The target is the antitoxin HipB from Gammaproteobacteria: MVITTAKMLSHVIREFRYQGDLSQTDVAKLSGTTQARISAFENEPERTKLETLFKILAGLELELIVQPRKKSSDTARSIKEPTATYDDDEAW

The starting binder is an antibody Fv: VH: EVQLVQSGAEVKKPGSSVKVSCKASGYTFTSYMISWVRQAPGQGLEWMGEIEPSSGTAYYAQKFQGRVTITADESTSTAYMELSSLRSEDTAVYYCARSQTFLRLIIRFWGQGTLVTVSS VL: NFMLTQPHSVSESPGKTVTISCTRSSGNIGSDNVQWYQQRPGSAPTTVIYRNILRMSGVPDRFSGSIDSSSNSASLTISGLKTEDEADYYCQSADRSRYYAVFGGGTKLTVL

Folding the sequences together gives this model.
């Protein structure tokens, strides 16, 4: 999935938390932070420090990939499947 | 509440096949993997393989490759494990278990087990 | 490919604390999540700890999991031992290089 906003990022990361059957407190334990900061990230991600974001990513065993944005015509026409969301855990 | 309910005990002859079922309830079946783990009498736990029910993709331990087939039926929320060419050393309790799709091979919920006895 | 080694048995008195070790033979213990299973005689395993440190719902907080990079091991610690804790305990991790769930050999805990 291509992520272009902080809100999209928080929704995607929350979905990974749900898939792991993790509470916000569980993520806080894994990330070395507080439940309040996890909640703040999920509700107002644009106010979250990058340091906190990377603690959350580490605790969930996620990483970010930064790549050039593709033009929409190239991506949409070359894909055989519908516009499916992809992430780094699909190899598992 | 997550439940995995397996089919009943079976007695099989060498050279035959067995198919064990695992009916899942209390969660969205396609959101999690189903692993199969066996335990021979007095022995430890041995992973056999797992399936991603949403795609039908199965993964097998090398030891069982070619003898085991793992399938899933979304409409009945049921996974199956079929082991062919049975030998006496295949006598074991067979467990299904739910594991995560994200960060694979994290098993959290277990079925009650199915005893399969292979004897001539 | 790696193995997980557990002691064959451990014993301790009620009310005391026991630690069951799980040593990884190659690679880093912290590279892959460690689970702990409890199996009472005649019963299916149940998960007590997952992702190194997280307790399953309903598991008492006297059960705890930890990772020690220096000894390349995971540990299950049970404090305030009760006779009901007498069971076999298995650690488990993932070998991502071959897509395989690696189980330790199991540890029989006796509460005397």
């Amino acid at each position: 999935m291509v992520i272009t906003t902080a809100k999209m990022l928080s929704h995607v990361i929350r979905e990974f938390r749900y898939q792991g059957d993790l509470s916000q407190t569980d993520v806080a334990k894994l990330s070395g932070t507080t439940q309040a900061r996890i909640s703040a990230f999920e509700n107002e991600p644009e106010r979250t420090k990058l340091e906190t974001l990377f603690k959350i990513l580490a605790g969930l065993e996620l990483e970010l990939i930064v790549q050039p944005r593709k033009k929409s015509s190239d991506t949409a026409r070359s894909i055989k499947e519908p516009t499916a969301t992809y992430d780094d855990d699909e190899a598992w | 509440e997550v439940q995995l309910v397996q089919s009943g005990a079976e007695v099989k002859k060498p050279g035959s096949s067995v198919k064990v079922s695992c009916k899942a309830s209390g969660y969205t079946f396609t959101s999690y993997m189903i692993s199969w783990v066996r335990q021979a009498p007095g022995q430890g736990l041995e992973w056999m393989g797992e399936i991603e029910p949403s795609s039908g993709t199965a993964y097998y331990a090398q030891k069982f490759q070619g003898r085991v087939t793992i399938t899933a039926d979304e409409s009945t929320s049921t996974a199956y494990m079929e082991l062919s060419s049975l030998r006496s050393e295949d006598t074991a309790v067979y467990y299904c278990a739910r594991s995560q799709t994200f960060l694979r091979l994290i098993i959290r919920f277990w079925g009650q087990g199915t005893l399969v006895t292979v004897s001539s | 490919n790696f193995m997980l080694t557990q002691p064959h048995s451990v014993s301790e008195s009620p009310g005391k604390t026991v630690t069951i070790s799980c040593t990884r033979s190659s690679g880093n213990i912290g590279s892959d999540n460690v689970q702990w299973y409890q199996q009472r005689p005649g019963s299916a395993p149940t998960t007590v700890i997952y992702r190194n440190i997280l307790r399953m719902s309903g598991v008492p907080d006297r059960f705890s999991g930890s990772i020690d990079s220096s000894s390349n091991s995971a540990s299950l610690t049970i404090s305030g031992l009760k006779t009901e804790d007498e069971a076999d305990y298995y650690c488990q991790s993932a070998d991502r290089s071959r897509y395989y769930a690696v189980f330790g050999g199991g540890t029989k805990l006796t509460v005397l």

The site on HipB centres on a loop carrying Asp21 and Leu22, flanked by helical residues from Phe16 to Gly20 and from Asp26 to Leu30. A second stretch, Gly59 to Leu62, includes the acidic Glu61. Numbering is sequential along each chain and follows no antibody scheme. All structures and effects described here come from computation, and none has been measured. Each mutant is built on the running best, initially the starting Fv, and compared with it.

The first mutant combines heavy-chain R104G with light-chain I53Y and R96V. Ile53 rests against target Lys29 and Leu30, while neither arginine has a steady contact. The result is a large predicted loss, and the complex cannot be modelled reliably. The three mutations' separate effects are unknown at this point.

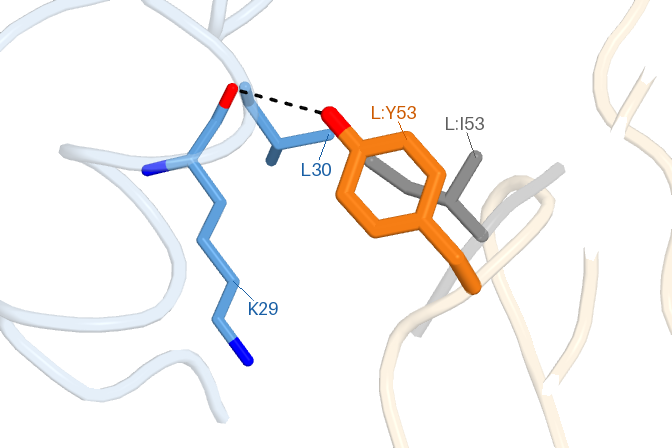
Light-chain I53Y with Lys29 and Leu30, showing the old side chain in gray, the new one in orange and target residues in blue. Only one of the repeated predictions is pictured each time, with dashes for its possible hydrogen bonds; the text goes by what most predictions agree on, which may be fewer bonds.

Light-chain L54N changes a CDR-L2 leucine that lies against target Asp26 and Leu30. Predicted binding is much weaker, with no dependable placement of the Fv. Asparagine is similar in size but polar, so the helix probably needs a nonpolar partner here.

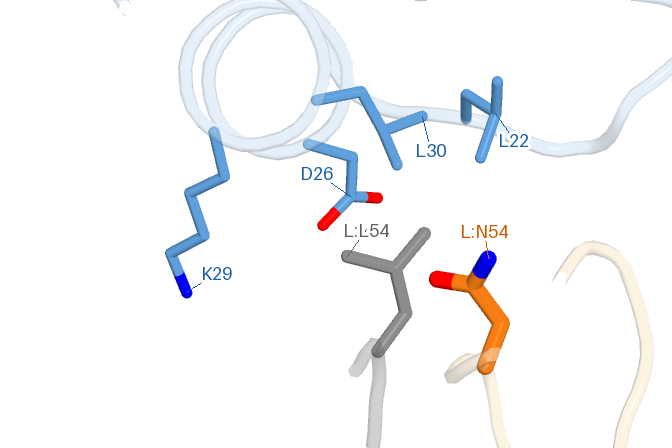
Light-chain L54N with target Leu22, Asp26, Lys29 and Leu30.

Heavy-chain R104M replaces a CDR-H3 arginine that has no lasting contact with HipB. It is predicted to diminish binding greatly. No trustworthy complex emerges, and the contacts do not explain the loss.

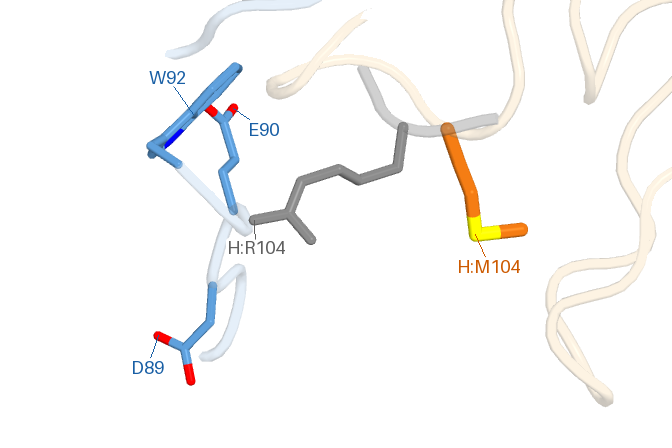
Heavy-chain R104M with target Asp89, Glu90 and Trp92.

Light-chain Y50L shrinks a framework residue that leans on target Leu22. This mutant is predicted to bind more tightly and becomes the running best. The new leucine only grazes target Gly20, but heavy-chain Tyr32 gains a hydrogen bond to the backbone of target Gln19, and heavy-chain Gln100 takes over from Arg108 in bonding to the Gly20 backbone. The benefit may come from a small resettling of the interface.

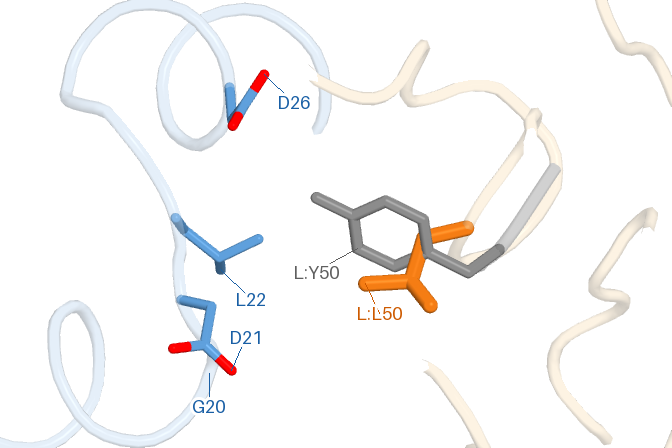
Light-chain Y50L with target Gly20, Asp21, Leu22 and Asp26.

Light-chain L54Y puts an aromatic ring where leucine now touches target Asp26, Lys29 and Leu30. A large predicted loss follows, leaving the binding geometry uncertain. Tyrosine is probably too bulky to sit against the helix.

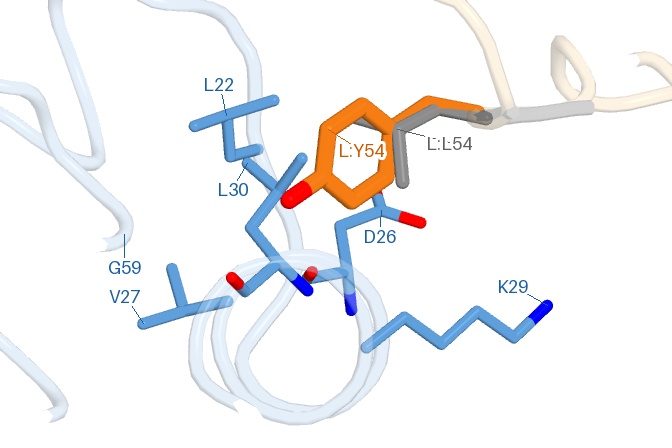
Light-chain L54Y, overlaid on the earlier pose, with target Asp26, Lys29 and Leu30.

Heavy-chain R98D reverses the charge of a CDR-H3 residue that forms a salt bridge with target Asp21. The mutant is predicted to bind far more weakly. Asp98 finds no steady partner, and heavy-chain Tyr32 and Arg108 lose hydrogen bonds to the target backbone. Replacing attraction with like charges probably unsettles the neighbouring contacts too.

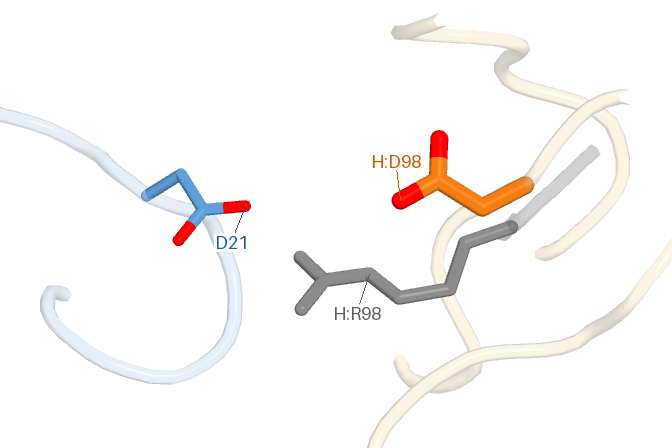
Heavy-chain R98D with target Asp21.

Heavy-chain Q100R alters the glutamine bonded to the backbone of target Gly20. Predicted binding falls steeply, and no reliable structure results. A longer, charged side chain may not fit so close to the backbone, especially in a loop already rich in arginine.

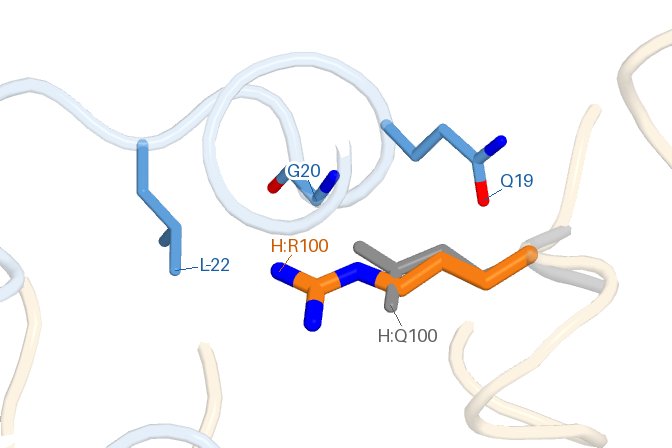
Heavy-chain Q100R, overlaid on the earlier pose, with target Gln19, Gly20 and Leu22.

Light-chain I53E places an acid where isoleucine covers target Lys29 and Leu30. It is predicted to diminish binding sharply. Glutamate still touches Lys29, but forms no salt bridge and loses Leu30, while heavy-chain Tyr32 loses its bond to target Gln19. Nonpolar contact seems to matter more here than complementing the lysine's charge.

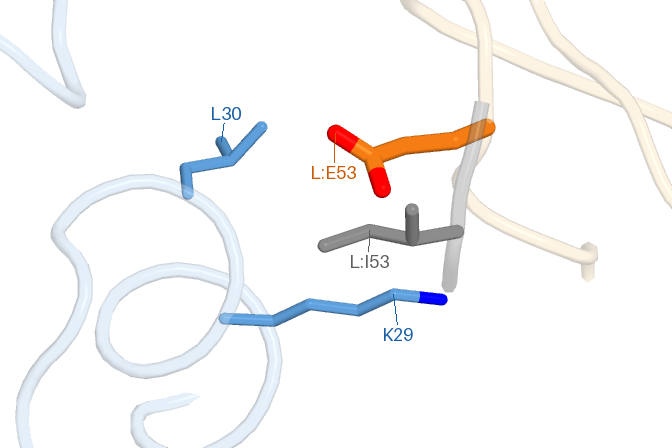
Light-chain I53E with target Lys29 and Leu30.

Heavy-chain F102P removes a CDR-H3 ring nestled among target Phe16, Leu60 and Leu62. The predicted loss is large, and the Fv has no convincing position on HipB. Proline probably cannot cover this hydrophobic patch, and it may also distort the loop.

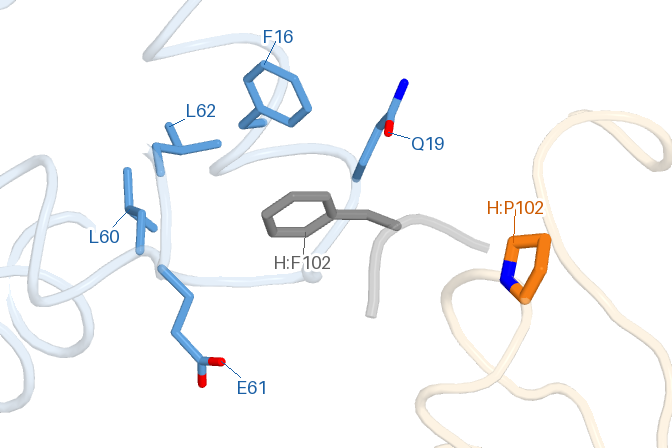
Heavy-chain F102P, overlaid on the earlier pose, with target Phe16, Leu60 and Leu62.

Light-chain N33K changes a CDR-L1 asparagine that hydrogen-bonds to target Glu61. Predicted binding is weaker. Lysine lies against Glu61 and forms a salt bridge, but light-chain Arg51 loses both its own bridge to Glu61 and its bond to the backbone of target Gly59. Heavy-chain Gln100 also loses its bond to target Gly20. The new charge pair apparently displaces a better one.

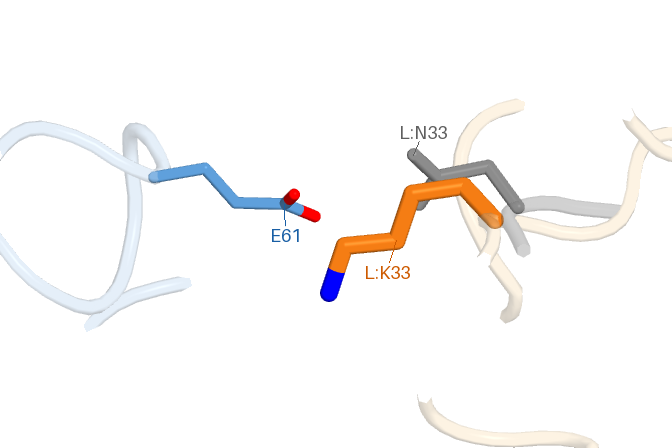
Light-chain N33K with target Glu61.

Heavy-chain L103H replaces the CDR-H3 leucine resting on target Glu61. This mutant is predicted to bind much more weakly, with no well-defined complex. Although glutamate ends in a charge, its stem is nonpolar and may suit leucine better than a polar ring.

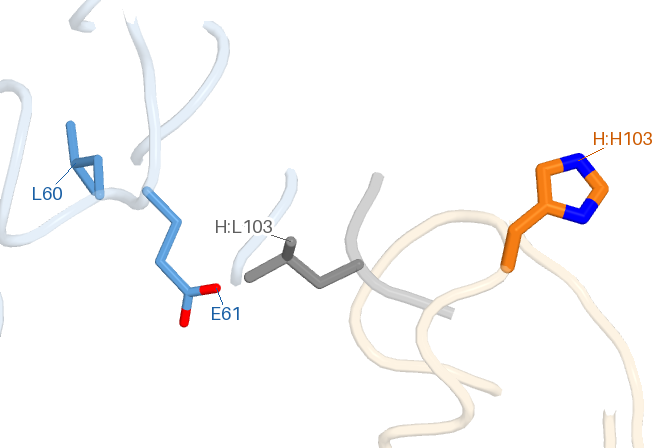
Heavy-chain L103H, overlaid on the earlier pose, with target Leu60 and Glu61.

Light-chain L50H exchanges the leucine that just brushes target Gly20. Predicted binding is essentially unchanged, so leucine stays. Histidine makes only glancing contact with target Gly20, Asp21 and Leu22. Heavy-chain Phe102 and Arg108 pick up contacts around target Gln19 and Gly20, while Gln100 and Arg108 each lose a bond to the target backbone, and these shifts may cancel.

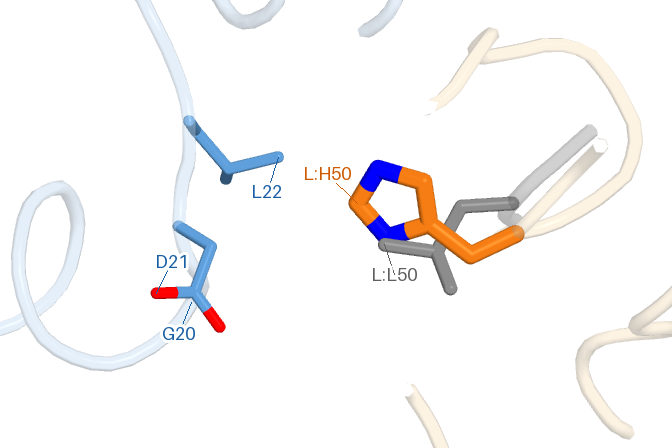
Light-chain L50H with target Gly20, Asp21 and Leu22.

Light-chain I53Y, now on its own, replaces the isoleucine against target Lys29 and Leu30. It brings a large predicted loss. A backbone hydrogen bond to Lys29 replaces the packing on both residues, and heavy-chain Tyr32 lets go of target Gln19. As with glutamate, the likely cost is the close fit of a branched, nonpolar side chain.

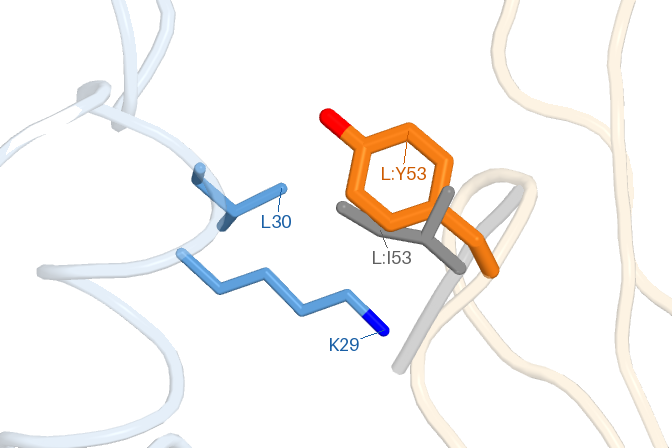
Light-chain I53Y with target Lys29 and Leu30.

Light-chain L54H substitutes histidine for the leucine touching target Asp26, Lys29 and Leu30. Predicted binding is far weaker, and the arrangement of the complex is unresolved. Together with asparagine and tyrosine, this suggests that the position needs both leucine's shape and its nonpolar surface.

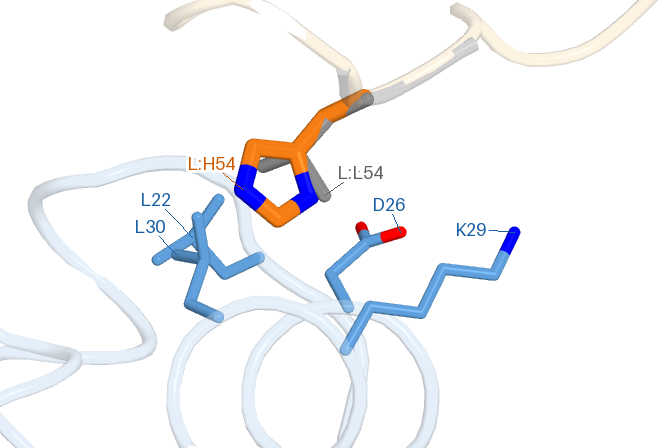
Light-chain L54H, overlaid on the earlier pose, with target Asp26, Lys29 and Leu30.

Heavy-chain R108L removes a CDR-H3 arginine that holds target Asp21 through a salt bridge and a bond to its backbone. The mutation is predicted to boost binding and is carried into the running best. Leucine sits against Asp21, while heavy-chain Gln100 gains a hydrogen bond to that aspartate and contact with target Gly20. Heavy-chain Tyr32 loses its bond to target Gln19, and light-chain Ile53 slips off target Leu30. With heavy-chain Arg98 already pairing with Asp21, a second arginine may be worth less than giving Gln100 access.

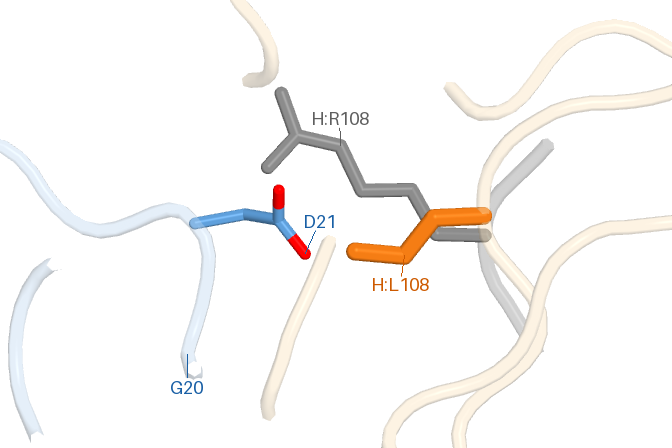
Heavy-chain R108L with target Gly20 and Asp21.

The next mutant joins heavy-chain F102Y to light-chain N33P and L50Y. Beforehand, Phe102 contacts target Phe16 and Leu62, Asn33 bonds to target Glu61, and Leu50 skims target Gly20 to Leu22. The combination gives a predicted gain, and all three mutations enter the running best.

Heavy-chain Tyr102 keeps the ring's contacts, adds target Gln19 and hydrogen-bonds to the backbone of target Leu60. Light-chain Tyr50, the starting residue restored, meets target Leu22 and bonds to Asp26 and the Asp21 backbone. Light-chain Pro33 hardly reaches Glu61, while Arg51 and Ile53 of that chain gain contact with target Leu30. The two tyrosine hydroxyls plausibly help, though no mutation can be credited alone. Tyr50 lacks these hydrogen bonds in the starting Fv, where leucine does better, so its value may depend on its surroundings.

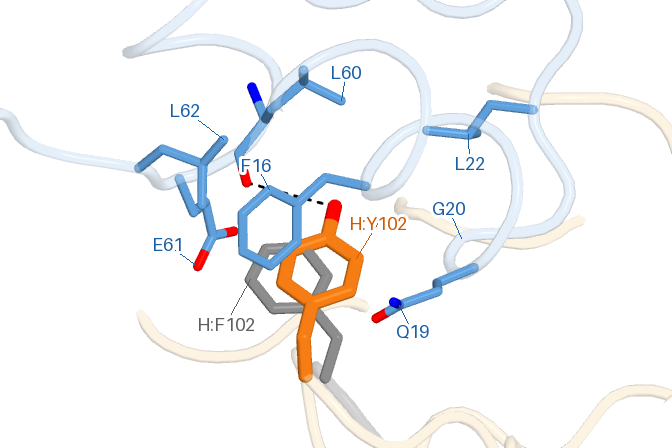
Heavy-chain F102Y with target Phe16, Gln19, Leu60 and Leu62.

Another mutant combines heavy-chain Y32L with light-chain P33Y and L54N. Tyr32, in CDR-H1, now bonds to the backbone of target Tyr18 and touches Gln19. Pro33 grazes target Glu61, and Leu54 covers target Asp26, Lys29 and Leu30. Predicted binding is much weaker, with no credible docking, so the running best stands. L54N is damaging alone in the starting Fv and may suffice to explain this, leaving the other two mutations unjudged.

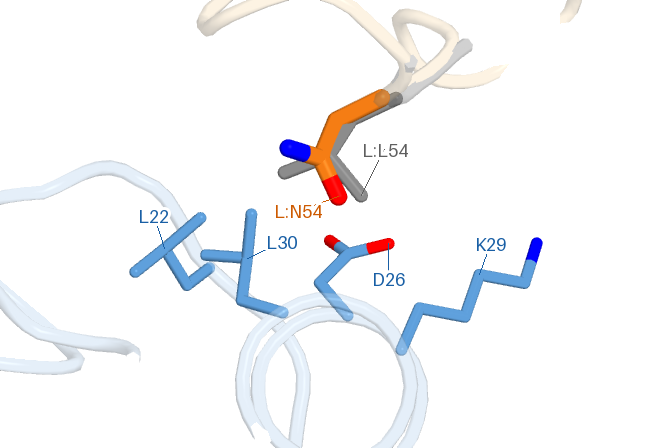
Light-chain L54N, overlaid on the earlier pose, with target Asp26, Lys29 and Leu30.

The best design overall is: VH: EVQLVQSGAEVKKPGSSVKVSCKASGYTFTSYMISWVRQAPGQGLEWMGEIEPSSGTAYYAQKFQGRVTITADESTSTAYMELSSLRSEDTAVYYCARSQTYLRLIILFWGQGTLVTVSS VL: NFMLTQPHSVSESPGKTVTISCTRSSGNIGSDPVQWYQQRPGSAPTTVIYRNILRMSGVPDRFSGSIDSSSNSASLTISGLKTEDEADYYCQSADRSRYYAVFGGGTKLTVL

It differs from the start by heavy-chain F102Y and R108L and light-chain N33P. It is predicted to bind far more tightly, and its interface is modelled with confidence.

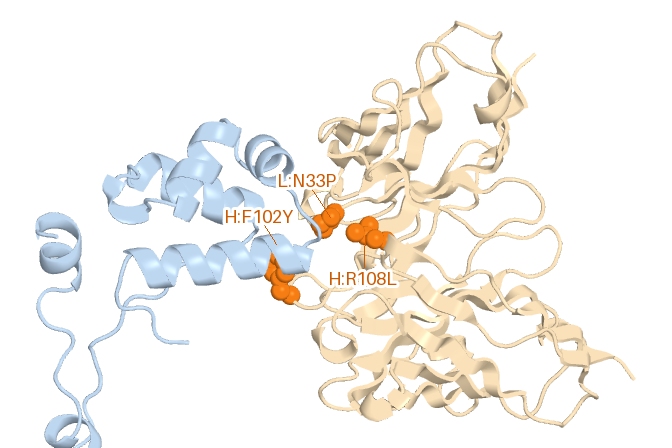
The final complex, with HipB in pale blue, the Fv in pale orange and side chains that differ from the start as orange spheres.

The predictions favor a binder that surrounds target Asp21 with mixed chemistry: a positive charge from heavy-chain Arg98, hydrogen bonds from Gln100 and nonpolar contact from Leu108. They favor an aromatic ring at heavy-chain 102 over target Phe16 and Leu62, and aliphatic light-chain Ile53 and Leu54 along the helix bearing target Lys29 and Leu30. Target Glu61 is well served by heavy-chain Leu103 and light-chain Arg51, with light-chain Arg96 adding a salt bridge in the best design. Light-chain 50 is more tolerant, although tyrosine there, like heavy-chain Tyr32 and Tyr102, can bond to the target backbone.

The changes to avoid, according to these predictions, are polar or aromatic residues at light-chain 53 and 54 and a competing lysine at light-chain 33. In the heavy chain they are an acid at 98, arginine at 100, proline at 102, histidine at 103 and replacement of Arg104, even though it makes no steady contact with HipB.